Q: The target is large ribosomal subunit protein uL6 from Salinispora tropica: MSRIGRKSIPVPTGVDVTIAGQTVTVKGPKGELSHTIAEPITIDRAEDGQLNVARPNDERKAKELHGLSRTLVANMIVGVTEGYRKSLEIAGTGYRVTAKGKDLEFALGFSHPVTVVAPEGITFSVEKPTLFHVAGINKQLVGEVAANIRKIRPPEPYKGKGVKYQGEVIRRKAGKAGKK

The starting minibinder is: QAAFAFSDARIAEQLRRAIEAAREYKRGNEGAYFNIRIMYMYLRYYYRQGGRLSAEARELLRELLRILRQ

Backbone model:
């Protein structure tokens, strides 16, 4: 595991990485992100310019934290270069999304429309009334915002009506027919 | 912190939007409560990244909670 954890994180051209103690700052074309790596995990920069994330031992907790820390740093590099995007679909008659400036307005069967305010670092876009996108440089934030929007009206188990991730397979249940 | 682009002014703006949503919720717009959930997520994320609320933002948060308790 230490050898796998010693596999370097490449730093693409156009990305500046600064390490100050446990704090890693990554700057690229799309912006800047920062993360403080949890002890006892360490990070340094190799002579070839790649980043090395290391753990102090092979105990289970150290191995888990090592993998997480490496992933979070790698995600920052991708975020400031390519960005992240989650696409969501809406199913159900009359269910729709509309762009409202930077925000989203949903018609999801409630008595009133639901407005979702765009957080800092997140850009909403509407491709169709039933297809929209959540984009940003922070992978965790993009994921959390998308998950919270899905929770407004999750897909119900019979007809799959609601908000789902694009391509998400919804396990459906057959309706129960009672004898009457 | 600069990584999440959450300034004191941006947090205060988001809290003002949440207050508006809370008033809509109290007027019978049940869906407006989801905007308040999103603000809770913002606050949690802001604190996890080392952010601290300004005096203005704390006052706005107090007002939001007051409206919700009614």
């Amino acid at each position: 595991m230490s050898r796998i954890g010693r596999k370097s994180i490449p730093v693409p051209t156009g990305v500046d990485v600064t390490i100050a103690g446990q704090t890693v700052t990554v700057k690229g074309p799309k912006g800047e992100l920062s993360h403080t790596i949890a002890e006892p995990i360490t990070i340094d920069r190799a002579e070839d310019g790649q980043l090395n994330v290391a753990r102090p031992n092979d105990e289970r907790k150290a191995k888990e934290l090592h993998g997480l820390s490496r992933t979070l740093v790698a995600n920052m590099i991708v975020g400031v270069t390519e960005g992240y995007r989650k696409s969501l679909e809406i199913a159900g008659t009359g269910y729709r999304v509309t762009a409202k400036g930077k925000d989203l307005e949903f018609a999801l069967g409630f008595s009133h429309p639901v407005t979702v305010v765009a957080p800092e670092g997140i850009t909403f876009s509407v491709e169709k009334p039933t297809l929209f996108h959540v984009a940003g440089i922070n992978k965790q934030l993009v994921g959390e915002v998308a998950a919270n929007i899905r929770k407004i009206r999750p897909p119900e188990p019979y007809k799959g009506k609601g908000v789902k991730y694009q391509g998400e397979v919804i396990r459906r249940k057959a309706g129960k027919a009672g004898k009457k | 912190q600069a990584a999440f682009a959450f300034s004191d002014a941006r947090i205060a703006e988001q809290l003002r939007r949440a207050i508006e949503a809370a008033r809509e919720y109290k007027r019978g717009n049940e869906g407006a409560y989801f905007n308040i959930r999103i603000m809770y997520m913002y606050l949690r994320y802001y604190y996890r990244q080392g952010g601290r609320l300004s005096a203005e933002a704390r006052e706005l948060l107090r007002e939001l909670l007051r409206i919700l308790r009614q």

A: All structures and binding effects here are computed estimates that experiments would have to confirm.

Q: What does proline in place of the binder's Gly31 do?

A: The mutant ranks about the same. Gly31, in the second helix, only grazes the target's Val114, while the proline ring packs against both Val114 and Phe110. The binder's Phe34 gains contacts too, but its Phe4 and Ile38 lose some, so the changes may cancel. Glycine stays.

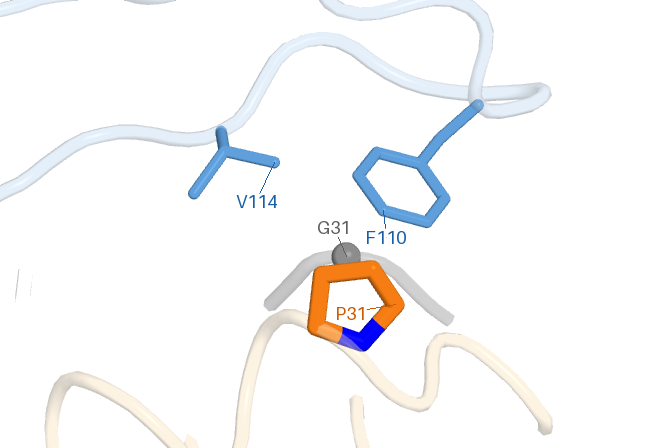
Proline in place of Gly31 beside the target's Phe110 and Val114, with the old side chain gray, the new one orange and target residues blue. Only one of the repeated predictions is pictured each time, with dashes for its possible hydrogen bonds; the discussion ignores those that don't recur across predictions.

Q: And asparagine in place of the binder's Ala5?

A: The ranking hardly moves, and alanine stays. Ala5 sits in the opening loop and just brushes the target's Glu120. The mutant's placement is too uncertain to say what asparagine touches.

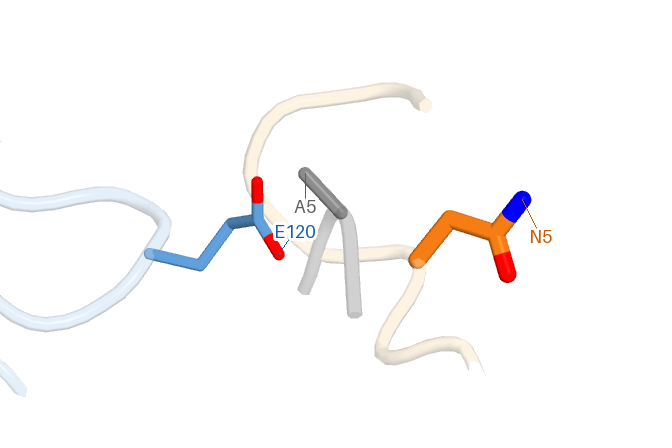
Asparagine in place of Ala5, near the target's Glu120.

Q: What about glycine in place of Ala5, glutamine in place of Arg17 and tyrosine in place of Phe34 in the binder?

A: This mutant ranks level with the working design and is not kept. Arg17, in the first helix, forms a salt bridge with the target's Asp103 that neutral glutamine cannot make. Phe34, in the second, packs against the target's Phe110, Val114 and Ile152. With no reliable pose, the separate effects are unknown.

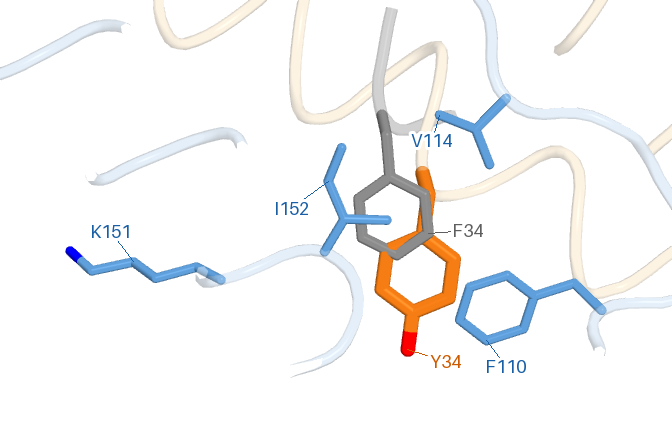
Tyrosine in place of Phe34, with the target's Phe110, Val114, Lys151 and Ile152.

Q: Suppose the binder has aspartate in place of Ala5, histidine in place of Arg10 and arginine in place of Asn35.

A: It ranks worse and is set aside. Arg10 pairs with the target's Glu120, and Asn35 hydrogen-bonds to the backbone of the target's Thr115. Disturbing either could matter, as could an acid near Glu120, but the pose is uncertain and no single replacement can be blamed.

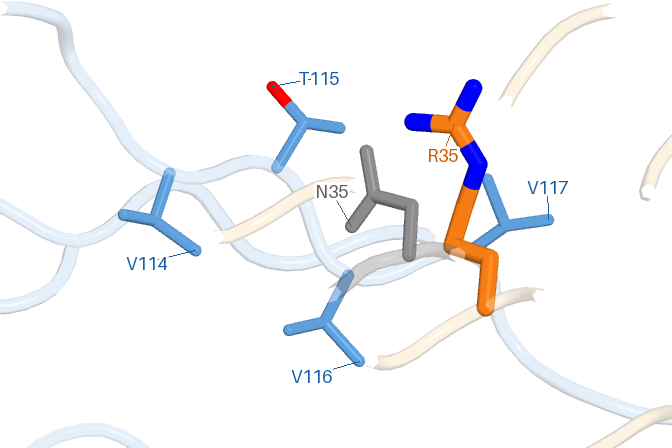
Arginine in place of Asn35, beside the target's Val114 to Val117.

Q: How does isoleucine in place of the binder's Asn35 fare?

A: Worse than the working design, so asparagine stays. Its amide bonds to the target's backbone at Thr115, on a strand, which isoleucine's hydrocarbon side chain cannot do. That is a plausible cause, though the mutant has no dependable pose.

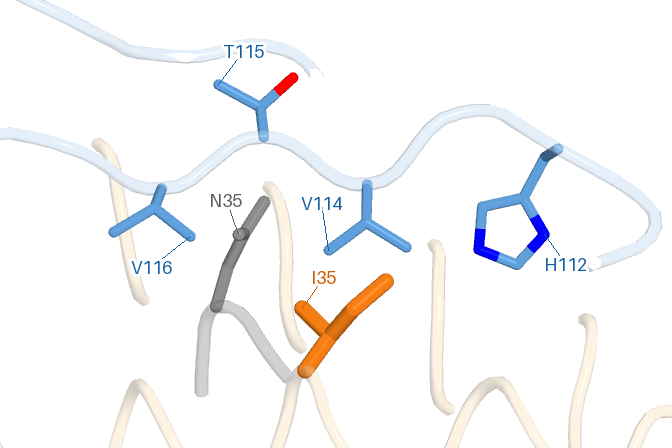
Isoleucine in place of Asn35, with the target's His112, Val114, Thr115 and Val116.

Q: What comes of arginine in place of the binder's Ala2?

A: The rank is essentially unchanged, and the replacement is dropped. Ala2 has no lasting contact with the target, and arginine only skims the target's Ser34, apparently adding little.

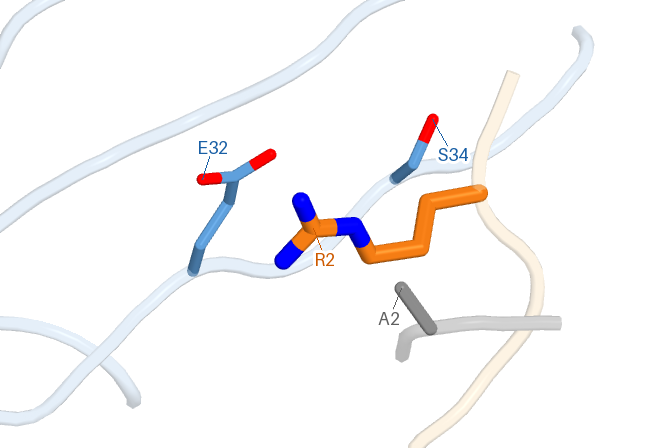
Arginine in place of Ala2 near the target's Glu32 and Ser34, with the old binder laid onto the new pose.

Q: And glutamine in place of the binder's Ala5?

A: This ranks better and becomes the working design. Alanine and glutamine both make only glancing contact with the target's Glu120, so the contacts do not explain the gain.

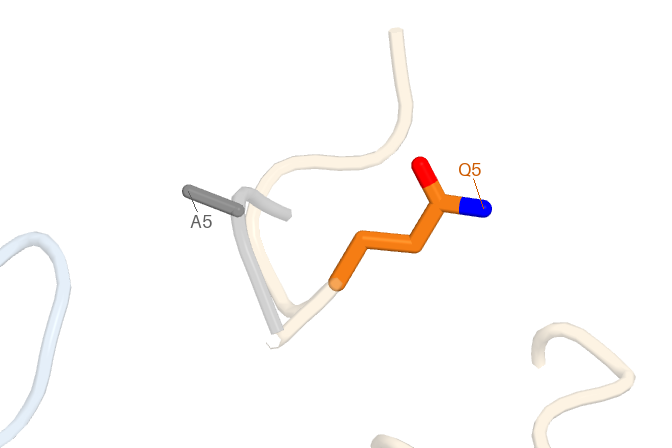
Glutamine in place of Ala5, with the old binder laid onto the new pose and no target residue near enough to draw.

Q: What happens with valine in place of the binder's Phe34?

A: The mutant ranks far better and takes over as the working design. In the preceding model, Phe34 lies against the target's Val116, Asn148, Ile149 and Ile152. Valine keeps only Asn148 and Ile152, but new contacts appear elsewhere. The binder's Arg37 hydrogen-bonds to the backbone of the target's Asn148, and its Gln14 packs on the target's Pro119 and bonds to the backbone of Glu120. A smaller hydrophobic side chain probably lets both helices settle more snugly.

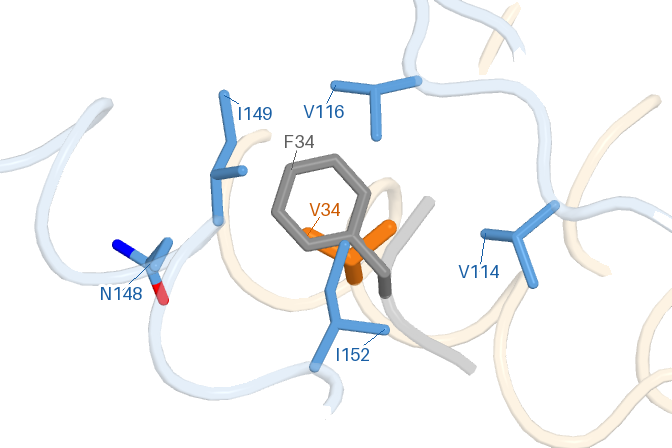
Valine in place of Phe34, among the target's Val114, Val116, Asn148, Ile149 and Ile152.

Q: How about methionine in place of Gly28, threonine in place of Ile38 and tyrosine in place of Arg44 in the binder?

A: That ranks far worse and is discarded. Ile38 packs against the target's Pro119 and Asn148, whereas the smaller, more polar threonine merely grazes Leu141 and Val145. Tyrosine loses Arg44's light touch on the target's Glu144. Met28 gains a backbone hydrogen bond to the target's His112, but the binder shifts and its Arg17 loses the salt bridge to Asp103. Any of the replacements could contribute.

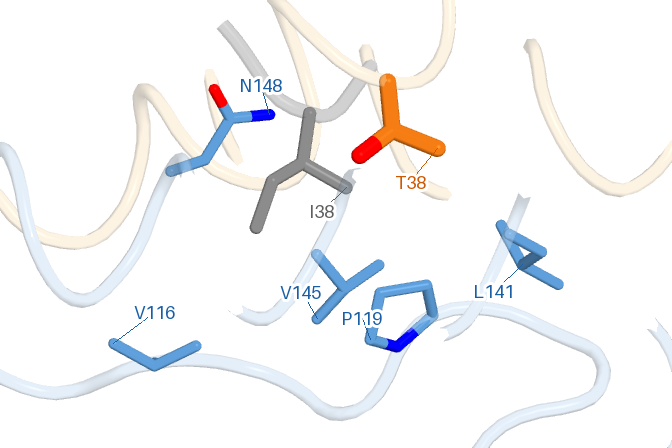
Threonine in place of Ile38, with the target's Pro119, Leu141, Val145 and Asn148.

Q: What if the binder carries proline in place of Ala2, glutamate in place of Arg10 and methionine in place of Gln14?

A: It ranks better, and all three replacements enter the working design. Methionine gives up glutamine's hydrogen bond but packs against the target's Pro119 and Glu120, a reasonable fit for a flexible, nonpolar side chain. Glu10 still packs on Glu120, though a like charge now replaces the salt bridge. Proline, like alanine, touches the target only lightly. The packing may outweigh the repulsion, but the credit belongs to the set.

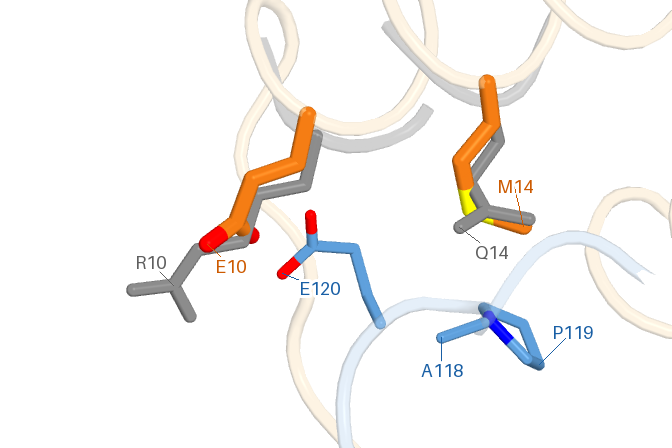
Methionine in place of Gln14 and glutamate in place of Arg10, beside the target's Ala118, Pro119 and Glu120.

Q: What is the effect of histidine in place of Phe4, leucine in place of Asn29 and asparagine in place of Val34 in the binder?

A: The mutant ranks far worse, so the working design stands. Phe4 rests against the target's Leu33, Asn138 and Leu141, and Val34 against Asn148 and Ile152; both positions become more polar. Leucine also lacks the amide with which Asn29 bonds to the backbone of the target's Pro113. These are only possible causes, since no trustworthy pose emerges.

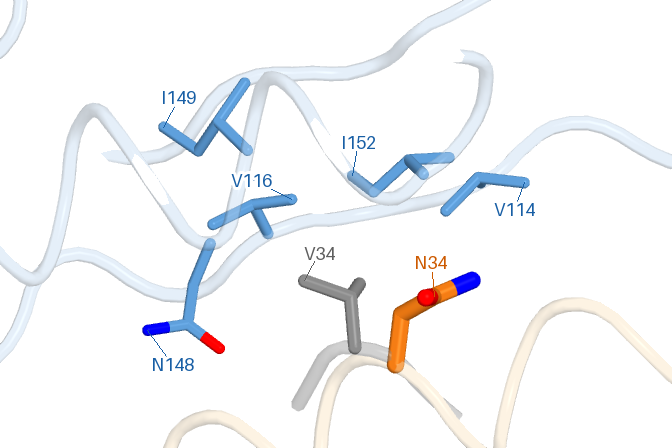
Asparagine in place of Val34, with the target's Val116, Asn148, Ile149 and Ile152.

Q: And alanine in place of Pro2, arginine in place of Glu10 and isoleucine in place of Val34 in the binder?

A: Far worse is how this one ranks, and it is not kept. Ala2 touches the target as lightly as proline does, and Arg10 regains its salt bridge with the target's Glu120. Isoleucine keeps valine's contacts and adds the target's Val116. Even slight extra bulk may be unwelcome there, but that replacement is not isolated, and the contacts show no obvious fault.

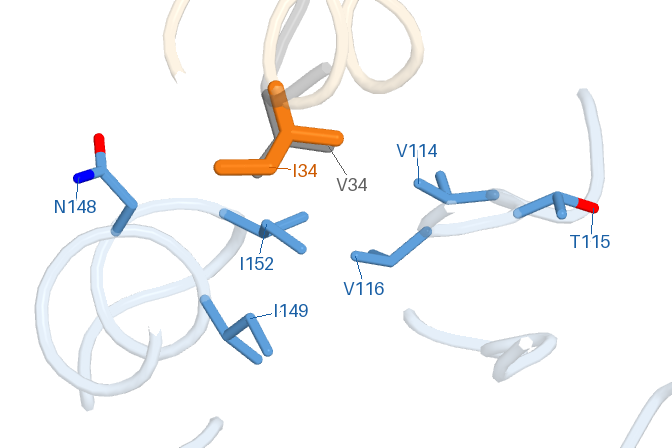
Isoleucine in place of Val34, with the target's Val116, Asn148, Ile149 and Ile152.

Q: How does the binder do with glutamate in place of Ala3, glutamine in place of Asn29 and serine in place of Tyr45?

A: It ranks worse, and none is carried forward. Tyr45 packs against the target's Gln140 and Leu141 and hydrogen-bonds to Gln140 and Glu144, while the short serine holds no steady contact. Gln29 stays against the target's His112 but loses the bond to Pro113. Glu3 moves from the target's Ser34 to His35 and adds a backbone hydrogen bond to Asn138, which apparently does not make up for the losses.

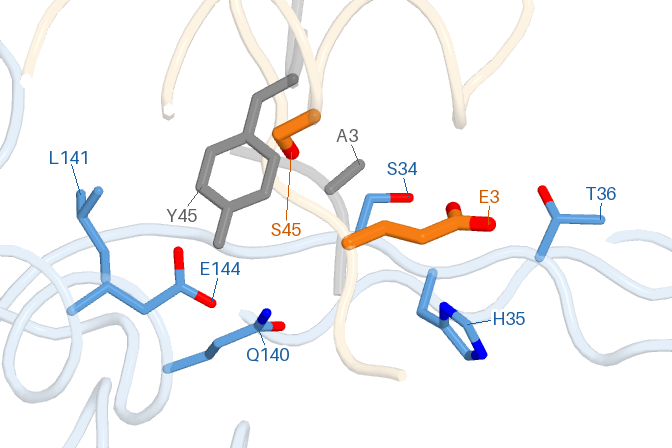
Glutamate in place of Ala3 and serine in place of Tyr45, with the target's Ser34, His35, Gln140, Leu141 and Glu144.

Q: What about lysine in place of Glu10, alanine in place of Gly28 and aspartate in place of Arg37 in the binder?

A: The combination ranks far worse and is rejected. Arg37 hydrogen-bonds to the target's Asn148 and lies along Lys151, contacts that the shorter aspartate loses. Ala28 drops glycine's faint contact with the target's Ser111 and His112. Although Lys10 forms a salt bridge with the target's Glu120, the pose shifts and the binder's Asn29 leaves His112 and Pro113. The changes at 28 and 37 are both suspects.

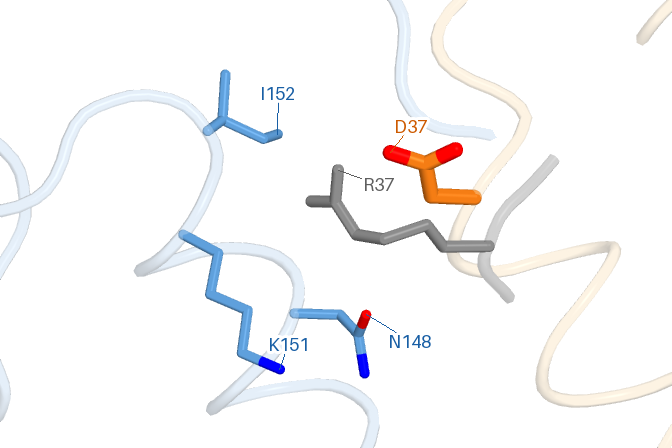
Aspartate in place of Arg37, near the target's Asn148, Lys151 and Ile152.

Q: And phenylalanine in place of the binder's Gly28?

A: This mutant ranks far worse, so glycine remains. Gly28, in the loop between the helices, grazes the target's Ser111 and His112. Phenylalanine finds no steady partner, and the neighboring Asn29 loses its bond to the target's Pro113. The turn may need a backbone shape that glycine adopts most easily, which would also fit the mutants carrying methionine or alanine here.

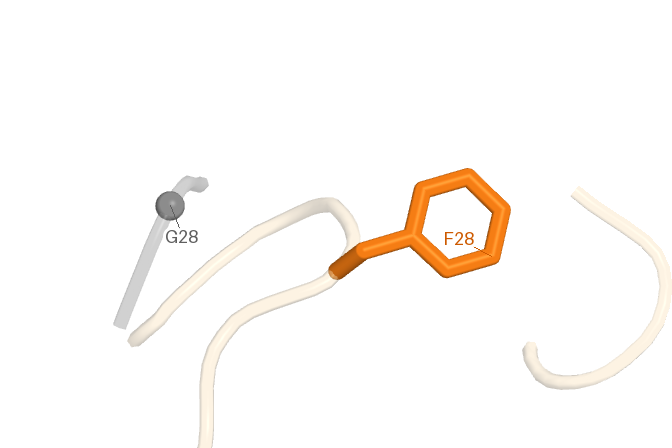
Phenylalanine in place of Gly28, with the old binder laid onto the new pose and no target residue near enough to draw.

Q: What do arginine in place of Glu10, glutamine in place of Met14 and phenylalanine in place of Val34 do to the binder?

A: Together they rank far worse and are left out. Arg10 only brushes the target's Glu120, Gln14 lacks methionine's packing, and Phe34 keeps Ile152 but not Asn148. The binder's Arg44 gains a salt bridge with the target's Glu144, but its Asn29, Asn35 and Arg37 lose hydrogen bonds to the target's backbone. This fits the idea that the large ring hinders close seating, though the other replacements may share the blame.

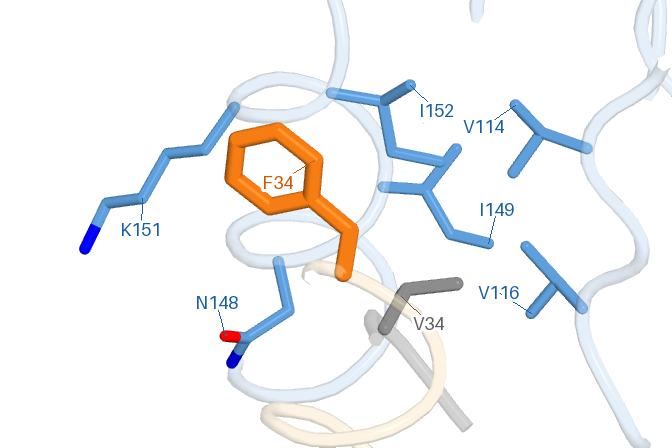
Phenylalanine in place of Val34, with the target's Val116, Asn148, Lys151 and Ile152.

Q: Which design comes out best overall?

A: The one with Pro2, Gln5, Glu10, Met14 and Val34, which ranks far better than the start and has a confidently predicted interface: QPAFQFSDAEIAEMLRRAIEAAREYKRGNEGAYVNIRIMYMYLRYYYRQGGRLSAEARELLRELLRILRQ

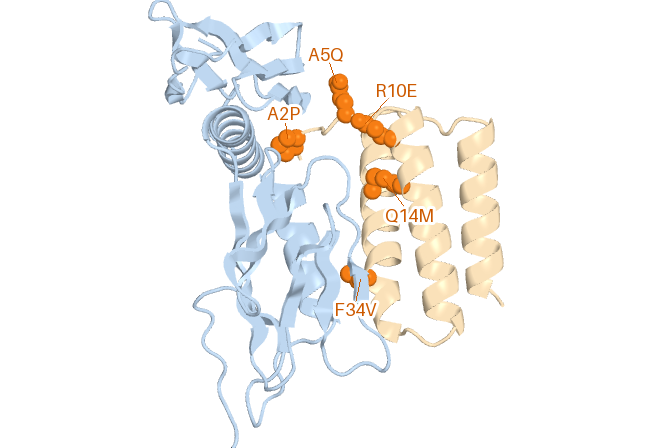
The final complex, with the target pale blue, the binder pale orange and side chains that differ from the start as orange spheres.

Q: What does this target want from a binder?

A: The predictions favor a small hydrophobic residue, valine, at binder position 34, against the target's Asn148 and Ile152. They also favor glycine at 28, asparagine at 35 to bond with the target's strand backbone, and, for unclear reasons, glutamine at 5.

Support for other binder positions comes from combined replacements and modelled contacts. Phe4, Met14 and Ile38 supply nonpolar packing around the target's Leu141 and Pro119. Asn29 bonds to the target's Pro113, the long Arg37 reaches Asn148, and Tyr42 and Tyr45 combine ring packing with hydrogen bonds, at Glu120 and at Gln140 and Glu144 respectively.

The predictions argue against bulk at 28 or 34, against removing the groups that bond to the target's backbone, and against relying on a salt bridge to the target's Glu120, which the best design does without.